The surface this nanobody covers runs from the target's N-terminal loop across neighbouring helices and a short turn between them. The target is an insertion element IS150 protein InsJ-like helix-turn-helix domain-containing protein from Alphaproteobacteria.

Target: MPIALRTDFDADSCRAAARRSKDGPQARRLLALAAIYEGSSRGEAARIGGVTIQIVRDWVVKFNAQGPDGLMCVAAVPNWRRRDCI

Starting nanobody: EVQLVESGGGVVQPGRSLRLSCAASGFTISKYLMHWVRQAPGKGLEWIGNIGTGGETDYNPSLKSLVTISRDDSTNTLYLQMNSLRAEDTAIYYCARSRPGYYYEDYLAAIDSWGKGTLVTVSS

Predicted starting complex, target first:
């Protein structure tokens, strides 16, 4: 089933959020979602993010739920049981 | 009145190359994900690849080295270049579209418009 991206953002607002981000992983993830908003394939979004298409799917779900904050690296409140953001 | 009309099919010898065209009307192809899909005799649909609104391409890994998708926005036309054709490439080739702003898990399920298809027969 296709997952629609939330309509209160668009490619431009995702890029603006990426430019403001002090979290490198968050910025890259926002650029991958901007590509999906614009109609890039999931493979191109994955190449932008440096990850698999399945991880891009997870980012879409988190972004729909929490906006840009859902794409932050967890380094601000690290969980030693979670994978590093690198 | 969305229409997609494929052309360029026919009988071709193995090892040769062929370029298919898809003329689109009723919409601007650069505003949609555009796909090529094929169906060999007695087989299911096989997604070949797509081209995004920004011109970036993505391909079925099993076909990646054999095909190239391109688009001419001034003529609203989608292309499929196929090289080193084999008998197993005999199929009806369709162009298709899907909307931007979605993450698609299955591109075949996402298609909202199909062309009529063009038959390619690879025969010695």
């Amino acid at each position: 089933m296709p997952i629609a991206l939330r309509t209160d953002f668009d490619a431009d607002s995702c890029r603006a959020a990426a430019r403001r981000s002090k979290d490198g992983p968050q910025a890259r993830r926002l650029l991958a979602l901007a590509a999906i908003y614009e109609g890039s394939s999931r493979g191109e979004a994955a190449r932008i993010g440096g990850v698999t298409i399945q991880i891009v799917r997870d980012w879409v779900v988190k972004f729909n739920a929490q906006g840009p904050d859902g794409l932050m690296c967890v380094a601000a409140v690290p969980n030693w049981r979670r994978r590093d953001c690198i | 009145e969305v229409q997609l009309v494929e052309s360029g099919g026919g009988v071709v010898q193995p090892g040769r190359s062929l370029r298919l065209s898809c003329a689109a009307s009723g919409f601007t192809i650069s505003k949609y994900l555009m796909h090529w899909v094929r169906q060999a005799p007695g087989k299911g649909l096989e997604w070949i690849g797509n081209i995004g609104t920004g011109g970036e391409t993505d391909y079925n890994p099993s076909l990646k080295s054999l095909v190239t998708i391109s688009r001419d926005d001034s003529t609203n036309t989608l292309y499929l270049q196929m090289n080193s054709l084999r008998a197993e490439d005999t199929a009806i080739y369709y162009c298709a579209r899907s909307r931007p702003g979605y993450y698609y898990e299955d591109y075949l399920a996402a298609i909202d418009s199909w062309g009529k298809g063009t038959l390619v027969t690879v025969s010695s």

Every complex here is a model, and every binding outcome a prediction drawn from it, not a measurement. Numbering is sequential along each chain, following no antibody scheme. Each trial mutates the parent sequence, the best design so far.

## Trial 1: P100T

Q: CDR3's P100 only grazes target I36 through G39. Does the P100T variant bind more tightly than the parent sequence?

A: No, less tightly, the model predicts. Threonine rests against target E38 and G39, but binder G101 loses its backbone hydrogen bond to target I36. Proline may help shape this loop.

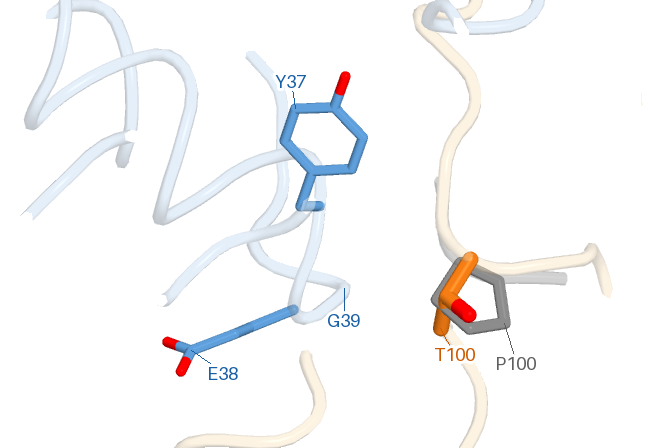
P100T beside target Y37, E38 and G39, with the old side chain gray, the new orange and target residues blue. Dashes in these pictures mark polar contacts in a single prediction; the description keeps to bonds found in a majority of the models.

## Trial 2: D58N, Y103M, Y104E, E105Y

Q: CDR2's D58 and CDR3's E105 form salt bridges with target R47 and R57, respectively. Binder Y103 nestles among target I3, R42, V56, R57 and V60, while binder Y104 meets target P2. Any benefit from mutating all four?

A: None; together they are a large predicted liability. No reliable pose emerges, so no single mutation can be blamed.

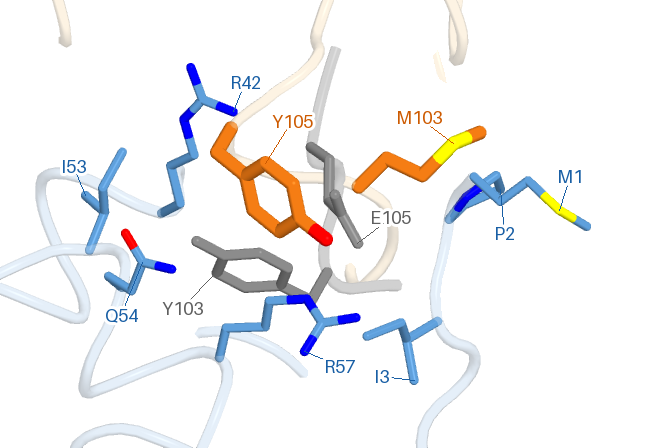
Y103M and E105Y laid onto the parent's pose, near target I3, R42 and R57.

## Trial 3: N50S, E56D, R99P, P100T

Q: In CDR2, N50 brushes target S41 and E56 lies against target E44. In CDR3, R99 has no steady partner and P100 only glancing ones. Could these mutations weaken the interaction?

A: Unlikely; they are predicted to strengthen it, and all four are carried forward. D56 hydrogen-bonds to the backbone and side chain of target S41, T100 touches target G39, and S50 and P99 make no steady contact. The new bonds may help, but this trial cannot assign credit.

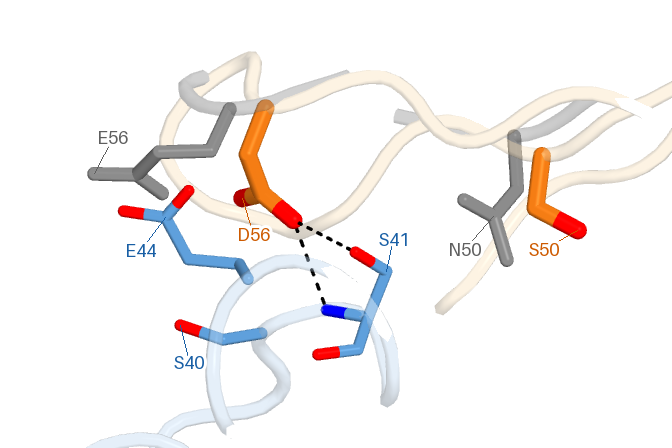
E56D and N50S near target S40, S41 and E44.

## Trial 4: E105T

Q: CDR3's E105 pairs its charge with target R57 and hydrogen-bonds through its backbone to target R42. Is binding gained or reduced with E105T?

A: Gained, by prediction, and T105 joins the parent sequence. Threonine keeps both partners without the salt bridge, while binder Y103 shifts its packing from target I3 to I36. The bridge seems dispensable, though the contacts leave the gain unexplained.

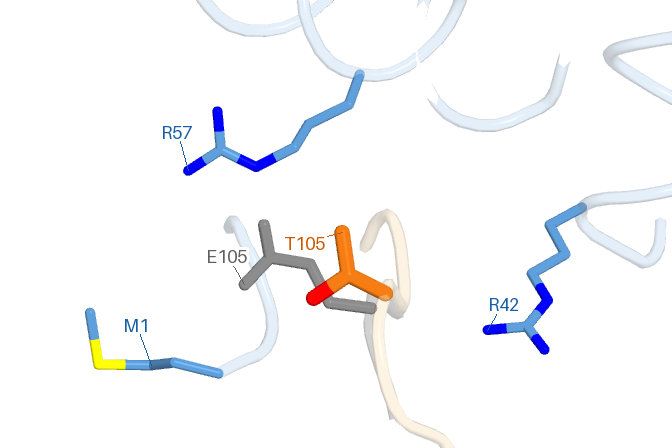
E105T with target M1, R42 and R57.

## Trial 5: L33Q

Q: CDR1's L33 now skims the target's G39–S41 turn. Does L33Q enhance affinity?

A: No, predicted affinity is diminished. Glutamine adds a hydrogen bond to the backbone of target S40, which perhaps fails to repay the cost of stripping water from its amide.

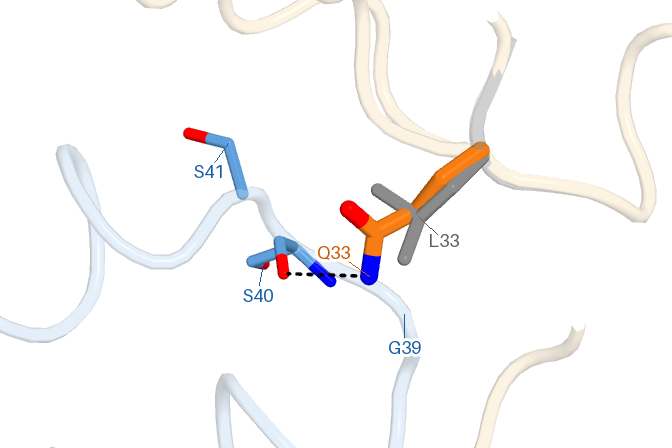
L33Q beside target G39, S40 and S41.

## Trial 6: Y102A

Q: CDR3's Y102 lies along target P2, I3 and A4. Does the Y102A variant bind more tightly?

A: No, less tightly in the model. Alanine hardly reaches those residues, suggesting that the ring supplies useful packing.

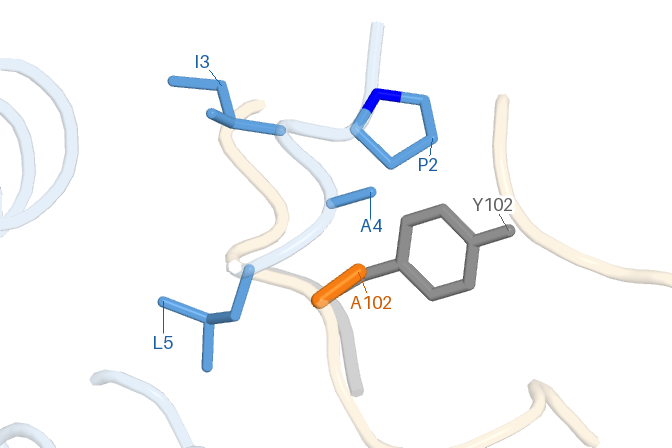
Y102A against target P2 through L5.

## Trial 7: D56E

Q: CDR2's D56 hydrogen-bonds to target S41 and touches S40 and E44. Any benefit from restoring glutamate?

A: None; it is a predicted liability. E56 stays beside the like-charged target E44 but loses the S41 bonds. Charge is unchanged, so aspartate's shorter reach probably suits this turn.

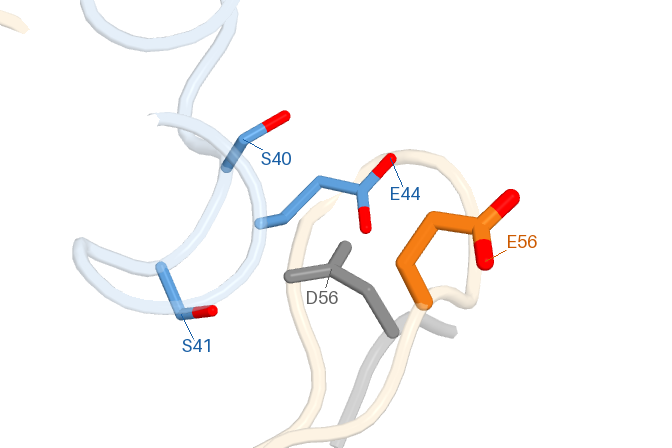
D56E near target S40, S41 and E44.

## Trial 8: L33T, D56S, T57Y, Y107E

Q: Binder L33 skims the target turn that D56 grips, T57's backbone bonds to target R47, and CDR3's Y107 leans on target R42. Could mutating all four weaken the interaction?

A: Yes, a large weakening is predicted. T33 bonds to target G39, S56 to target S40, and E107 forms a salt bridge with target R42, while Y57 loses the R47 bond. The new polar contacts apparently cannot replace the old arrangement.

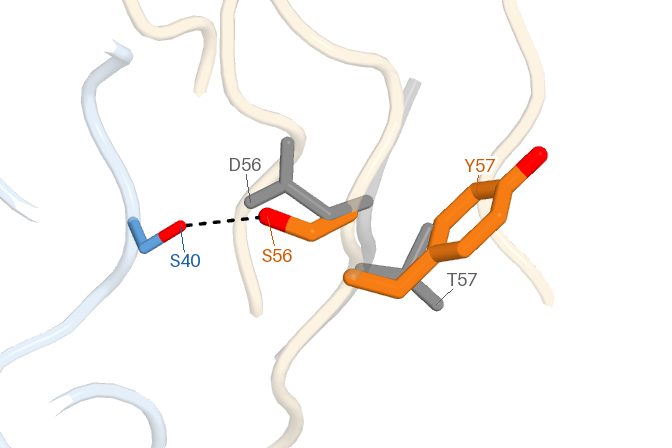
D56S and T57Y near target S40, with the old binder laid onto the new pose.

## Trial 9: Y102K

Q: Binder Y102 covers target P2 through A4. Is binding gained or reduced with lysine there?

A: Reduced, the model says. Lysine reaches target P2 and A4 but no longer packs against I3; a flexible, charged chain probably covers this stretch less well than a ring.

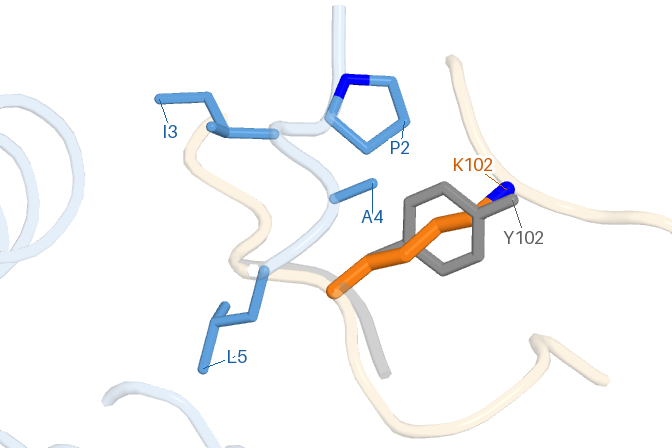
Y102K along target P2 through L5.

## Trial 10: A110G

Q: CDR3's A110 touches target P2. Does A110G enhance affinity over the parent sequence?

A: Yes, computed affinity is enhanced, and G110 is kept. Contact with target P2 fades, while binder Y104 regains a backbone hydrogen bond to target R42. Glycine may let the loop settle more comfortably.

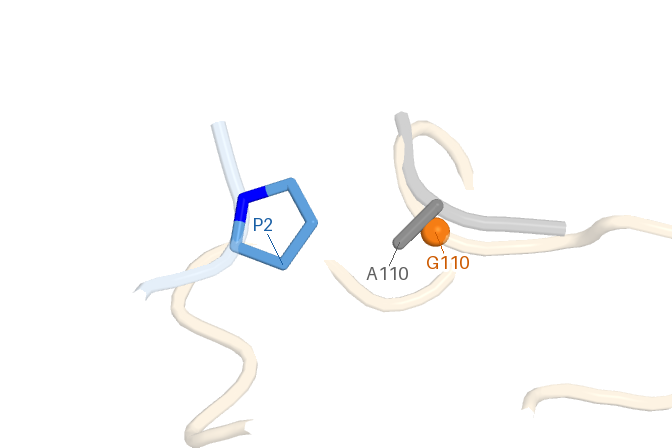
A110G beside target P2.

## Trial 11: D56E, Y102A, T105D, A109G

Q: Binder D56 grips target S41, Y102 covers the target's N-terminal loop, T105 touches target R57, and A109 grazes target P2. Does this combination bind more tightly?

A: No, it is expected to bind less tightly. D105 gains a salt bridge to target R57, but the S41 bonds from position 56 and the ring's packing disappear, and G109 has no steady contact. D56E and Y102A each hurt alone, so both plausibly contribute.

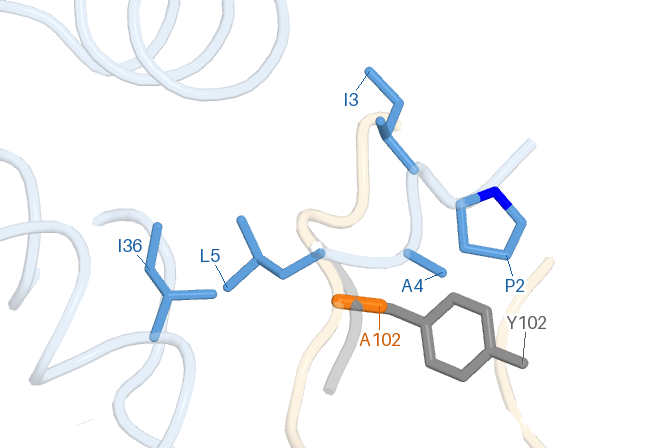
Y102A with target P2 through L5 and I36.

## Trial 12: D56Y

Q: Binder D56 bonds to target S41 but sits near the negative target E44. Any benefit from an uncharged tyrosine?

A: None; the model finds a liability. Tyrosine lies against target E44 and R47 without the S41 bonds, which seem to matter more than relieving repulsion.

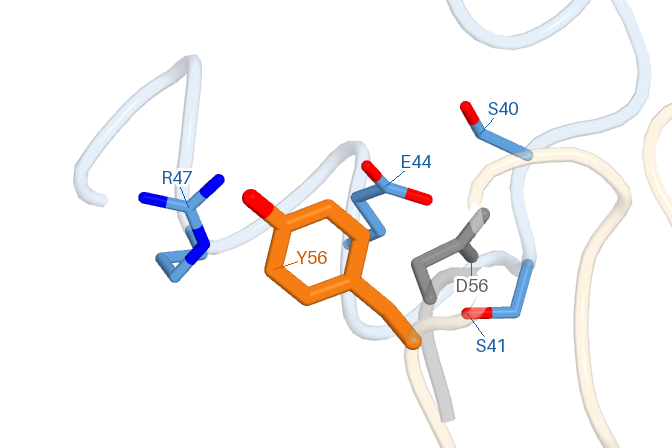
D56Y among target S40, S41, E44 and R47.

## Trial 13: Y107E

Q: Binder Y107 rests on target R42 and hydrogen-bonds to its backbone. Could Y107E weaken the interaction?

A: Yes, sharply, by prediction. Glutamate makes a salt bridge with that arginine, but charge pairing appears a poor substitute for tyrosine's packing and hydrogen bond.

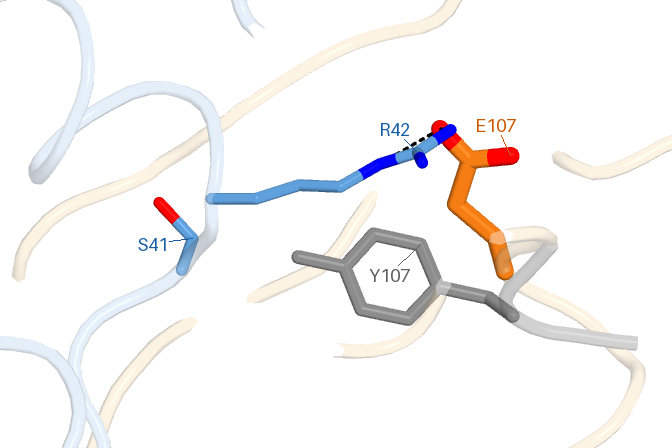
Y107E beside target S41 and R42.

## Trial 14: G52Y, D56E, Y102A, T105D

Q: CDR2's G52 brushes target G39 and S41, while binder D56, Y102 and T105 meet target S41, P2–A4 and R57, respectively. Is binding gained or reduced with these mutations?

A: Reduced, in the model. Y52 covers the target turn, and E56 and D105 form salt bridges with target R47 and R57. These additions may not offset losing the Y102 ring and the bonds from binder D58 and Y107 to the target backbone.

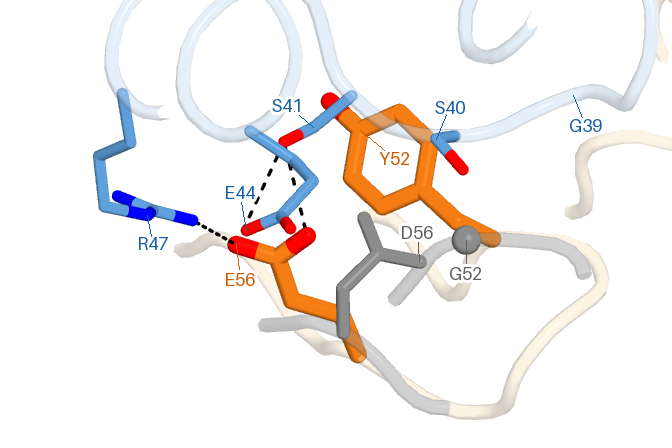
D56E and G52Y near target G39, S40, S41, E44 and R47.

## Trial 15: D58H

Q: CDR2's D58 hydrogen-bonds to the backbone of target G43. Does D58H enhance affinity?

A: No, predicted affinity is greatly diminished. The binder adopts a different pose, with histidine meeting target R6, A65 and Q66. Target G43 lies near the start of a helix, where free backbone amides suit a carboxylate, so aspartate may anchor the original pose.

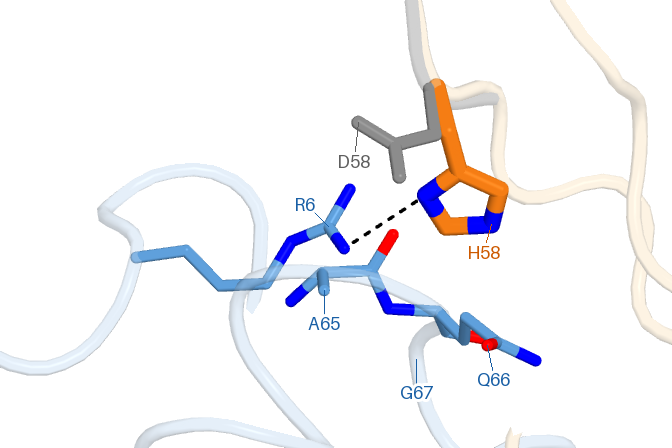
D58H near target R6, A65 and Q66, with the old binder laid onto the new pose.

## Trial 16: G101M, Y103W, T105H, Y107Q

Q: In CDR3, G101 pairs backbones with target L5, Y103 sits among the target helices and bonds to I53's backbone, and T105 and Y107 both engage target R42. Does this variant bind more tightly?

A: No, far less tightly, the model predicts. M101 reaches target Y37 and W103 packs widely, but H105 leaves target R57, and W103 and Q107 lack the tyrosines' bonds to the target's I53 and R42 backbone. Those losses may matter, though none is isolated here.

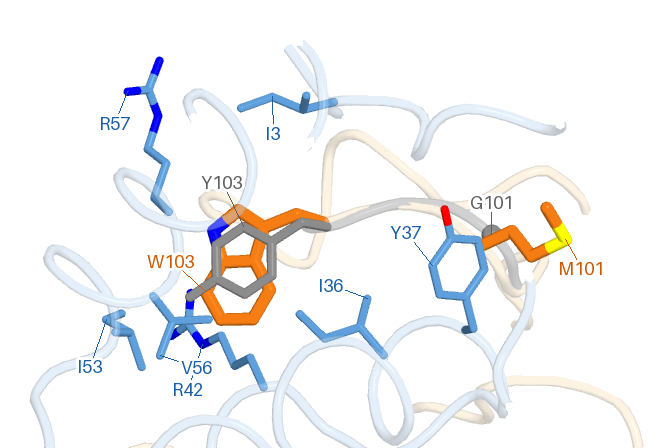
Y103W and G101M among target I3, I36, Y37, R42, I53, V56 and R57.

## Trial 17: D58S

Q: Binder D58 holds the backbone of target G43. Any benefit from a smaller serine?

A: None; it is a severe predicted liability. The model finds no dependable pose, consistent with aspartate acting as an anchor.

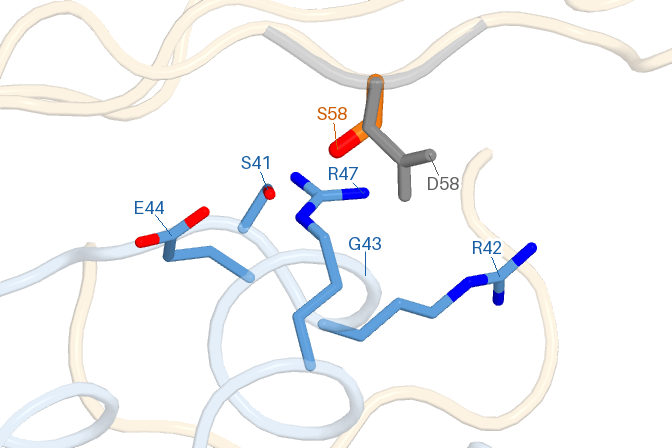
D58S laid onto the parent's pose, near target S41 through E44 and R47.

## Trial 18: T57Y

Q: CDR2's T57 hydrogen-bonds through its backbone to target R47. Could T57Y weaken the interaction?

A: Unlikely; predicted binding stays similar, and the parent sequence keeps T57. Tyrosine preserves that bond, so the side chain probably matters little.

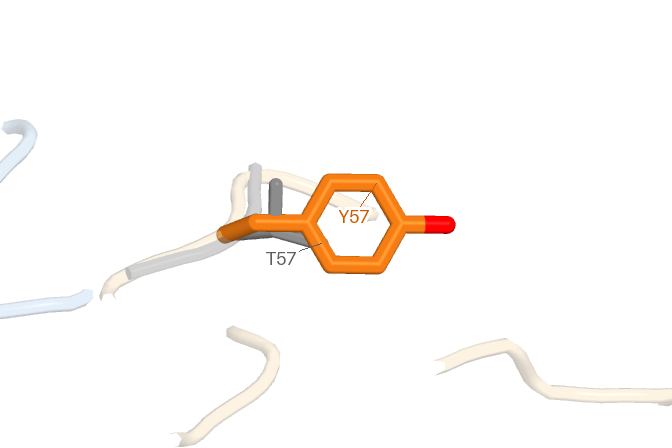
T57Y, with no target residue close enough to draw.

## What the target wants

The best design carries N50S, E56D, R99P, P100T, E105T and A110G, and is predicted to bind far better than the start, with a confidently modelled interface.

Final nanobody: EVQLVESGGGVVQPGRSLRLSCAASGFTISKYLMHWVRQAPGKGLEWIGSIGTGGDTDYNPSLKSLVTISRDDSTNTLYLQMNSLRAEDTAIYYCARSPTGYYYTDYLAGIDSWGKGTLVTVSS

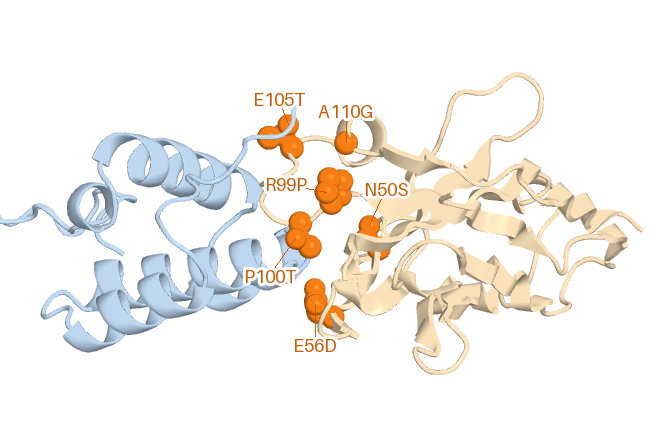
The final complex, with the target pale blue, the binder pale orange and mutated side chains as orange spheres.

In CDR2, the predictions favor two aspartates: D56 for target S41, and D58 for the backbone of target G43. In CDR3 they favor tyrosines: Y102 along the target's N-terminal loop, Y107 against target R42, and probably Y103 among the helices, although it is only mutated in combinations. Nearby, they prefer threonine to glutamate at binder position 105, and glycine to alanine at 110.

They disfavor glutamine at binder position 33, longer side chains at 56, replacing D58, and trading these tyrosines for charged residues. On this surface, an added salt bridge appears to be worth less than ring packing and well-placed hydrogen bonds to the target's backbone.